User: The target is a Cupin 2 conserved barrel domain-containing protein from Pseudomonadota.

Target sequence: MTTFKNIVLYTDVDGYAKFREADIALPGGSPKAMLSELIPSGGFQVRHSPPGVSSEFHCTTTAQWLVVLSGEMEIGLRDGSTRVFKAGDHFFSNDLVPEGKEFDSTVHGHSSRVLGDAPLTTLFVRTA

Starting minibinder: SEEERRAEELLPEAFEAAKEFFPDPKERERAYRQVVRNPKVYEKLKKRATAEEIKDDILEFFMQ

The two are predicted to dock like this:
């Protein structure tokens, strides 16, 4: 069965943000246009960020898909590792503050920054 | 402190102005709880004079 590799940013049981991969099956449609199940959404926004913009460590406020339309984005984790997303790349951002916990600025969240000289244009698609 | 009191007075207005980024009230609450518990971000916000400036900092903080 054909699958789409879904890159997921999530909060692990130890409170640290991490990446994992999950497969989304493409069982529908036809051999020339294979489809996943319909995934409901709460709408989308396009974001434009100039070069040099970066964030401090934070958790997402809602689970959402992020697709890089142009430019390059770096996501940083607490262990110092990074992951770069370029035009055509995606991830599902599910790095929320754990239920029942308060935000801990030394443990929770991920950072982000715009890489290179080009601005970053991203599509954010909210879950339903 | 005086800076803290001013920030606490301006933060609700800043999040109201940020509704376009956080249309769900629960989203705004989650954002608020993070901002007030992040010392680096909160210290920056405490030095702002207007809710609009605070809104801009909040949106930059949540850029991802």
């Amino acid at each position: 069965m054909t699958t789409f590799k879904n890159i997921v940013l999530y909060t692990d049981v130890d409170g640290y943000a991490k990446f994992r991969e999950a497969d989304i099956a493409l069982p529908g449609g036809s051999p020339k246009a294979m489809l996943s199940e319909l995934i409901p959404s709460g709408g989308f926004q396009v974001r434009h960020s100039p070069p040099g913009v970066s964030s401090e460590f934070h958790c997402t406020t809602t689970a959402q898909w992020l697709v890089v339309l142009s430019g390059e984005m770096e996501i940083g984790l607490r262990d110092g590792s990074t992951r770069v997303f370029k035009a055509g790349d995606h991830f599902f951002s599910n790095d929320l503050v754990p239920e029942g916990k308060e935000f801990d600025s030394t443990v929770h969240g991920h950072s982000s920054r715009v890489l290179g000289d080009a601005p970053l244009t991203t599509l954010f698609v909210r879950t339903a | 402190s005086e800076e803290e009191r001013r920030a606490e007075e301006l933060l609700p207005e800043a999040f109201e102005a940020a509704k376009e980024f956080f249309p769900d009230p629960k989203e705004r609450e989650r954002a608020y709880r993070q901002v007030v518990r992040n010392p680096k971000v909160y210290e920056k916000l405490k030095k702002r004079a207007t809710a609009e400036e605070i809104k801009d900092d909040i949106l930059e903080f949540f850029m991802q």

Reply: Every structure and effect described here comes from a computed prediction of the interface, not from measurement.

User: What does R37→H do in the binder's second helix?

Reply: Predicted binding stays about the same. Histidine rests against the target's E102 and F103 as arginine does, and binder N38 picks up contact with F103. The starting design remains the current lead.

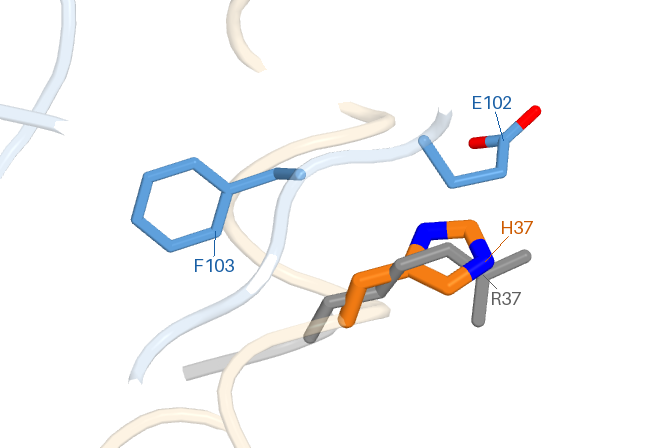
R37→H beside target E102 and F103, with the old side chain gray, the new one orange and target residues blue. Each close-up shows one of several predicted models, with close polar atoms joined by dashes; the description keeps to bonds found in a majority of the models.

User: What about P39→V, at the start of helix 3?

Reply: This design comes out far behind in the prediction. Proline only grazes target S105, and with valine the binder cannot be placed reliably. So light a contact hardly explains the loss; proline's rigid ring may help set the start of the helix.

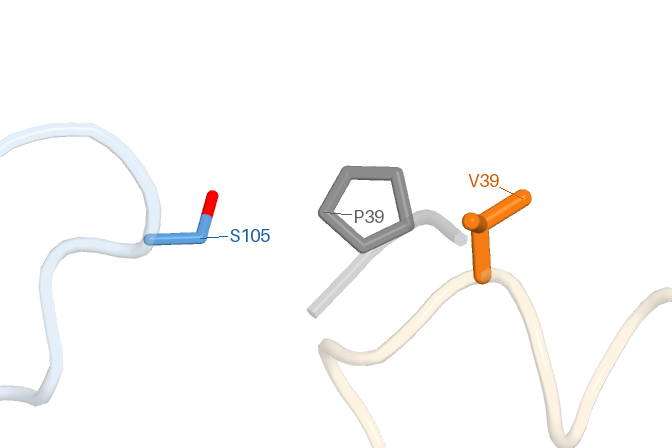
P39→V near target S105, with the variant laid onto the earlier design's pose.

User: And A31→S in helix 2?

Reply: It performs about equally in silico and is not kept. Both small side chains just brush target T61. Nearby, binder R30 loses a contact, while Q34 and N38 exchange some partners.

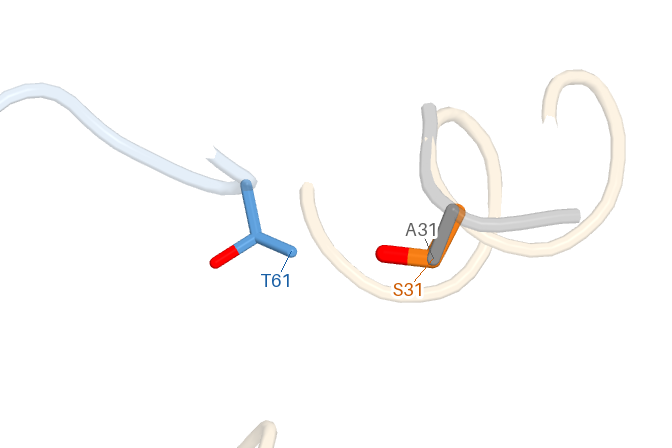
A31→S beside target T61.

User: How does M63→L fare in the binder's tail?

Reply: It gives a better predicted binder and becomes the current lead. Leucine keeps methionine's contact with target V53, while a backbone hydrogen bond switches from target S112 to R47. The branched, less flexible side chain may seat the tail better.

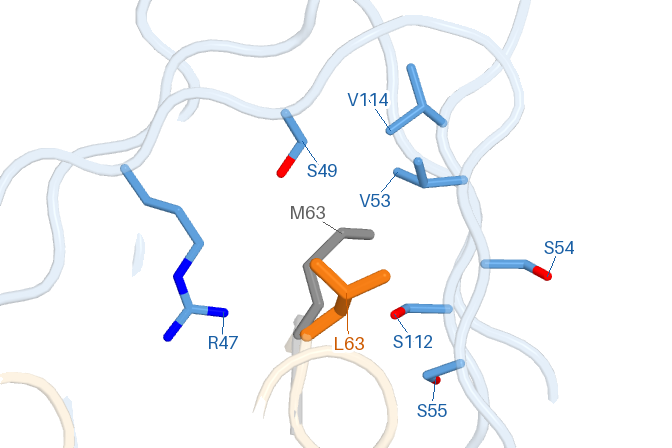
M63→L among target R47, V53, S112 and their neighbors.

User: What happens with R33→K in helix 2?

Reply: The prediction is essentially level, so R33 stays. Arginine forms a salt bridge with target E102, whereas lysine finds no lasting partner despite having the same charge. That bridge appears dispensable.

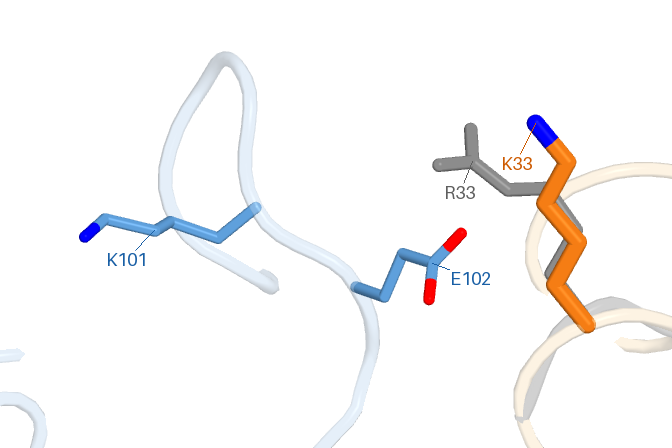
R33→K near target K101 and E102.

User: And Q64→K, at the binder's C terminus?

Reply: Predicted binding hardly moves, and the change is set aside. In the current lead, glutamine lies against target M73, S112 and F124, with backbone hydrogen bonds to H58 and H110. Lysine holds none of these, and binder F61 moves its backbone bond from target H58 to E56. Polar glutamine may gain little from its largely nonpolar surroundings.

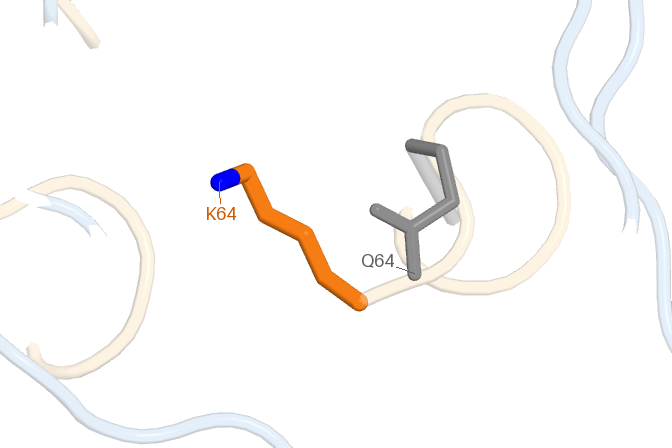
Q64→K, with the old binder laid onto the new pose and no target residue near enough to draw.

User: What does E27→V do in helix 2?

Reply: It underperforms in silico. Glutamate touches target T61 and T62 and forms a salt bridge with R126; valine retains only T61. Binder P23 also loses contact with target R126, amid other gains and losses. A short, neutral side chain cannot pair with arginine, which probably contributes.

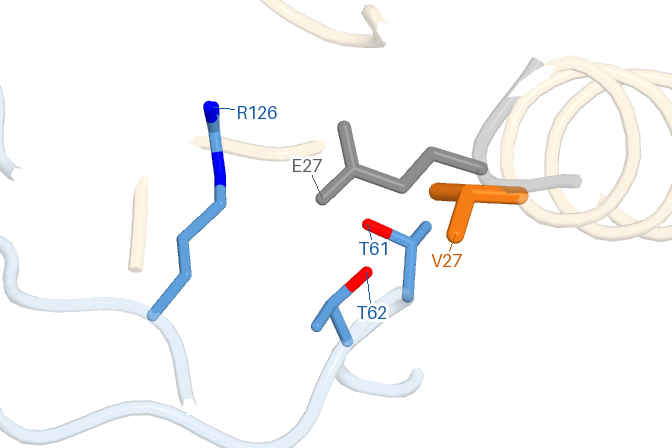
E27→V beside target T61, T62 and R126.

User: How about Q64→F?

Reply: This design comes out ahead in the prediction and becomes the current lead, carrying L63 along. Phenylalanine keeps the contacts with target M73, S112 and F124 and adds V114 and L120. The backbone bond to target H110 survives, though the one to H58 goes. An aromatic ring plausibly fills this mostly hydrophobic pocket among the strands better than glutamine or lysine can.

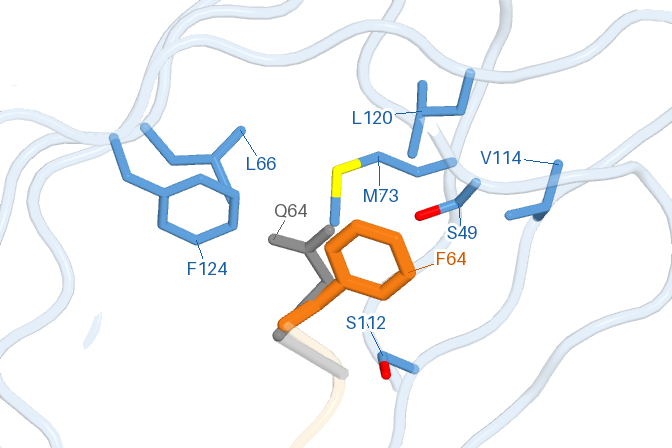
Q64→F among target M73, S112, V114, L120, F124 and their neighbors.

User: What follows from F62→V in helix 4?

Reply: Predicted binding is much weaker. The ring presses against target H58 and T61, which valine scarcely reaches. Binder E20 and F21 also lose their hold on target Q45, R47 and R126, and new contacts elsewhere do not compensate. Being hydrophobic seems insufficient here without the reach.

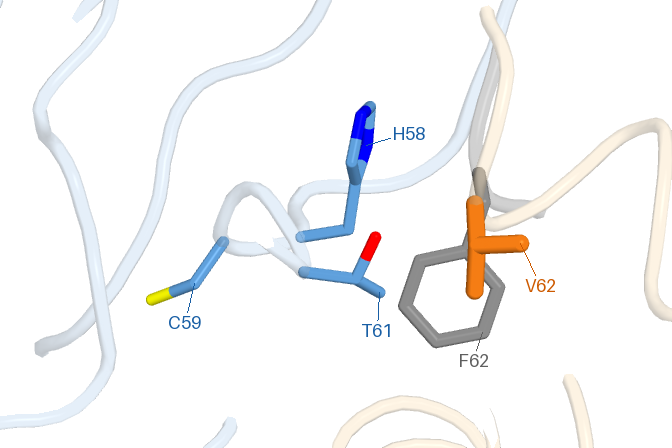
F62→V beside target H58, C59 and T61.

User: And F21→Y in helix 1?

Reply: It is computed to be roughly neutral, so F21 stays. Phenylalanine leans on target R47 and makes a backbone hydrogen bond to R126, while tyrosine merely skims R126. Those contacts seem to matter little by themselves.

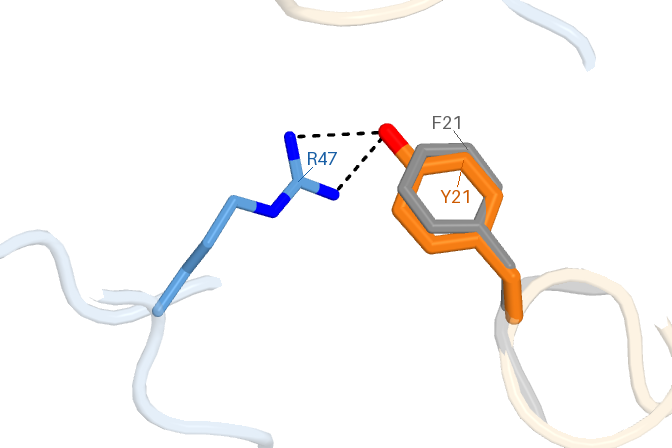
F21→Y beside target R47.

User: What about Q34→N in helix 2?

Reply: The result is a far poorer predicted binder. Both amides hydrogen-bond to the backbone of target C59 and touch F103, but asparagine, one carbon shorter, loses the packing against C59 and V97. Binder F21 also drops its bond to target R126. Glutamine's length probably lets it bond and fit snugly at once.

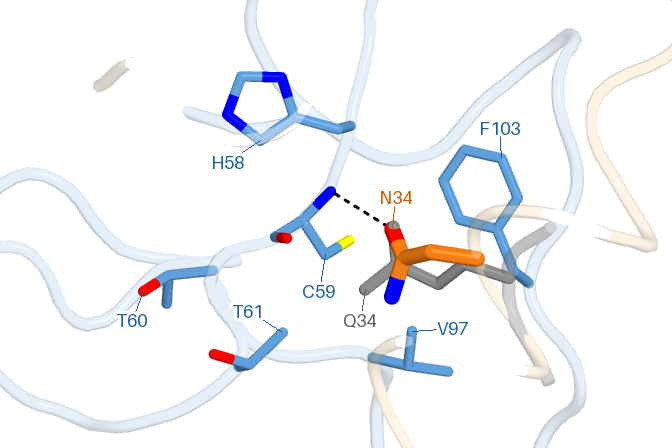
Q34→N among target C59, V97, F103 and their neighbors.

User: How does F62→S compare with the current lead?

Reply: It comes out behind in the prediction. Serine replaces the ring's packing against target H58 and T61 with glancing contact at R47 and H58, and binder F61 loses target F57. Lost bulk is again the likely cause, although the contacts do not establish why valine costs more.

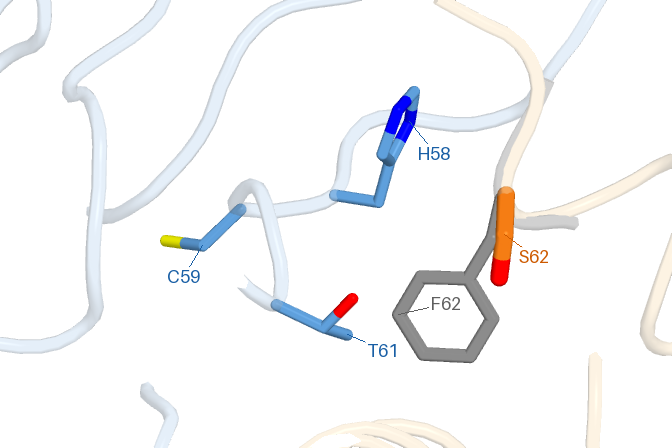
F62→S beside target H58, C59 and T61.

User: What does E60→G do in helix 4?

Reply: It makes little difference in silico and is not carried forward. Either residue sits at the fringe of target S54 and S55. Binder R37 loses its salt bridge to target E102, again suggesting that charge pairing there counts for little.

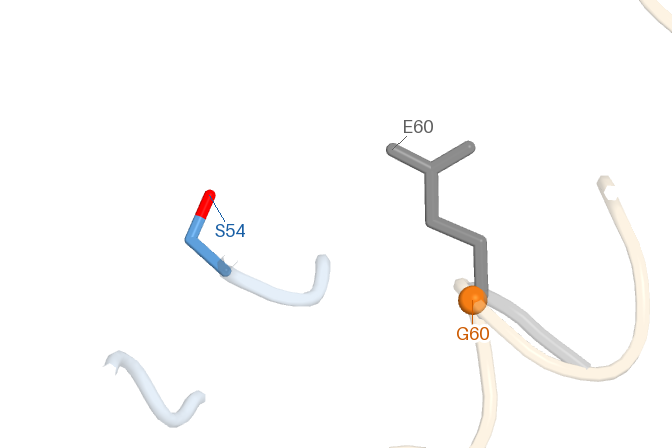
E60→G near target S54.

User: And N38→H, in the loop between helices 2 and 3?

Reply: Predicted binding is stronger, so H38 joins L63 and F64 in the current lead. Histidine preserves asparagine's contacts with target F103 and S105 and also reaches E56. Its ring, flat yet able to hydrogen-bond, may suit this mix of aromatic and polar neighbors.

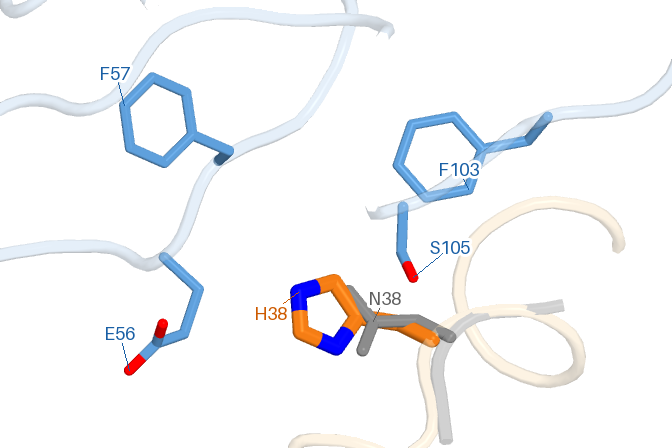
N38→H among target E56, F57, F103 and S105.

User: What about H38→F at that same position?

Reply: The change is computed to be strongly unfavorable. Phenylalanine meets the same target residues, E56, F103 and S105, while binder V41 loses contact with E56. That explains little of so large a drop. Perhaps the target's acidic E56 needs a polar neighbor, which asparagine and histidine both supply.

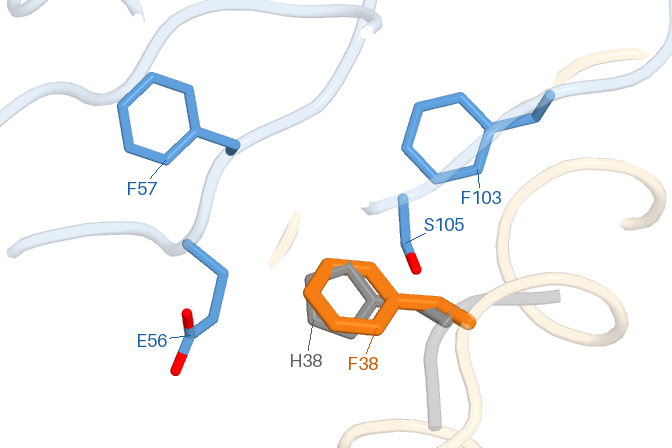
H38→F among target E56, F57, F103 and S105.

User: How does K19→R fare in helix 1?

Reply: It roughly ties with the current lead in the prediction, and K19 stays. Neither positively charged side chain engages the target consistently.

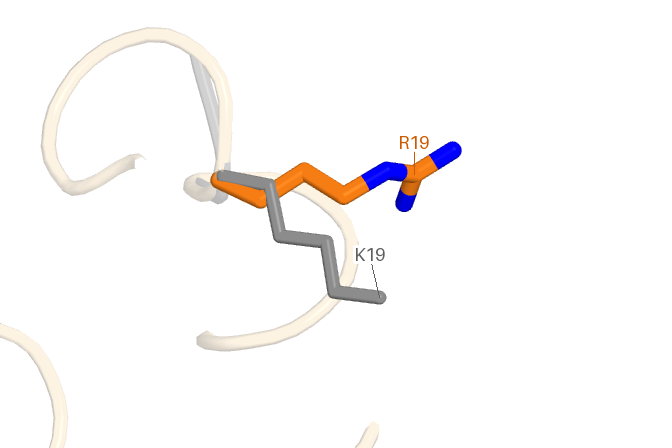
K19→R, with no target residue close enough to be shown.

User: What does E27→V do now that F64 and H38 are present?

Reply: It underperforms by a wide margin in silico. Valine again keeps target T61 but gives up T62 and the R126 salt bridge, and binder R30 stops packing against T61. A loss in both backgrounds supports a need for glutamate's charge or reach.

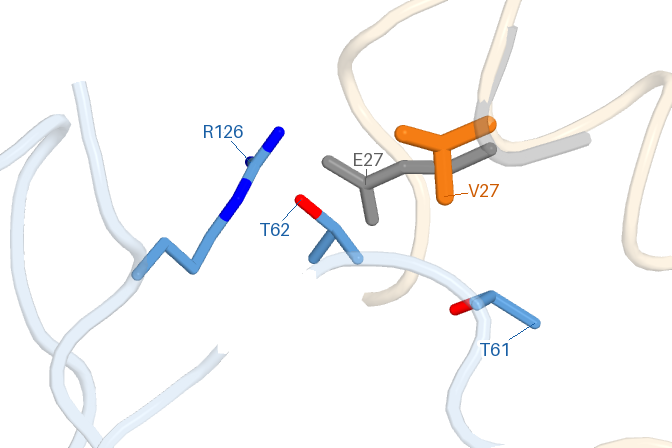
E27→V near target T61, T62 and R126.

User: Which design is best overall, and what does this target want from a binder?

Reply: The best carries N38→H + M63→L + Q64→F. It is a far better predicted binder than the start, with a confidently modelled interface.

Its sequence: SEEERRAEELLPEAFEAAKEFFPDPKERERAYRQVVRHPKVYEKLKKRATAEEIKDDILEFFLF

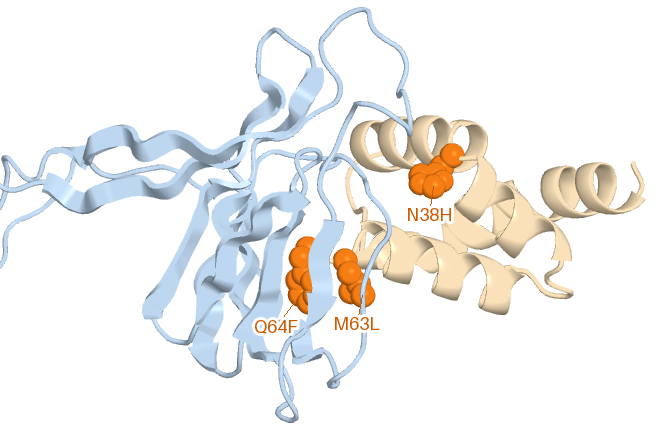
The whole final complex, with the target pale blue, the binder pale orange and side chains that differ from the start as orange spheres.

The predictions favor a hydrophobic end to the binder: phenylalanine at 62 against target H58 and T61, leucine at 63 against V53, and phenylalanine at 64 in the pocket lined by M73, V114, L120 and F124. Along helix 2 and the following loop, they favor polar side chains with enough reach: glutamate at 27 to pair with target R126, glutamine at 34 to meet C59 and V97, and histidine at 38 beside E56, F103 and S105. Proline is preferred at binder position 39, possibly for the shape it imposes.

They disfavor shrinking binder residues 34 or 62, putting valine at 27 or 39, and placing a nonpolar ring at 38. Binder positions 19, 21, 31, 33, 37 and 60 each tolerate the one substitution tried, and individual salt bridges to target E102 appear to add little to predicted binding.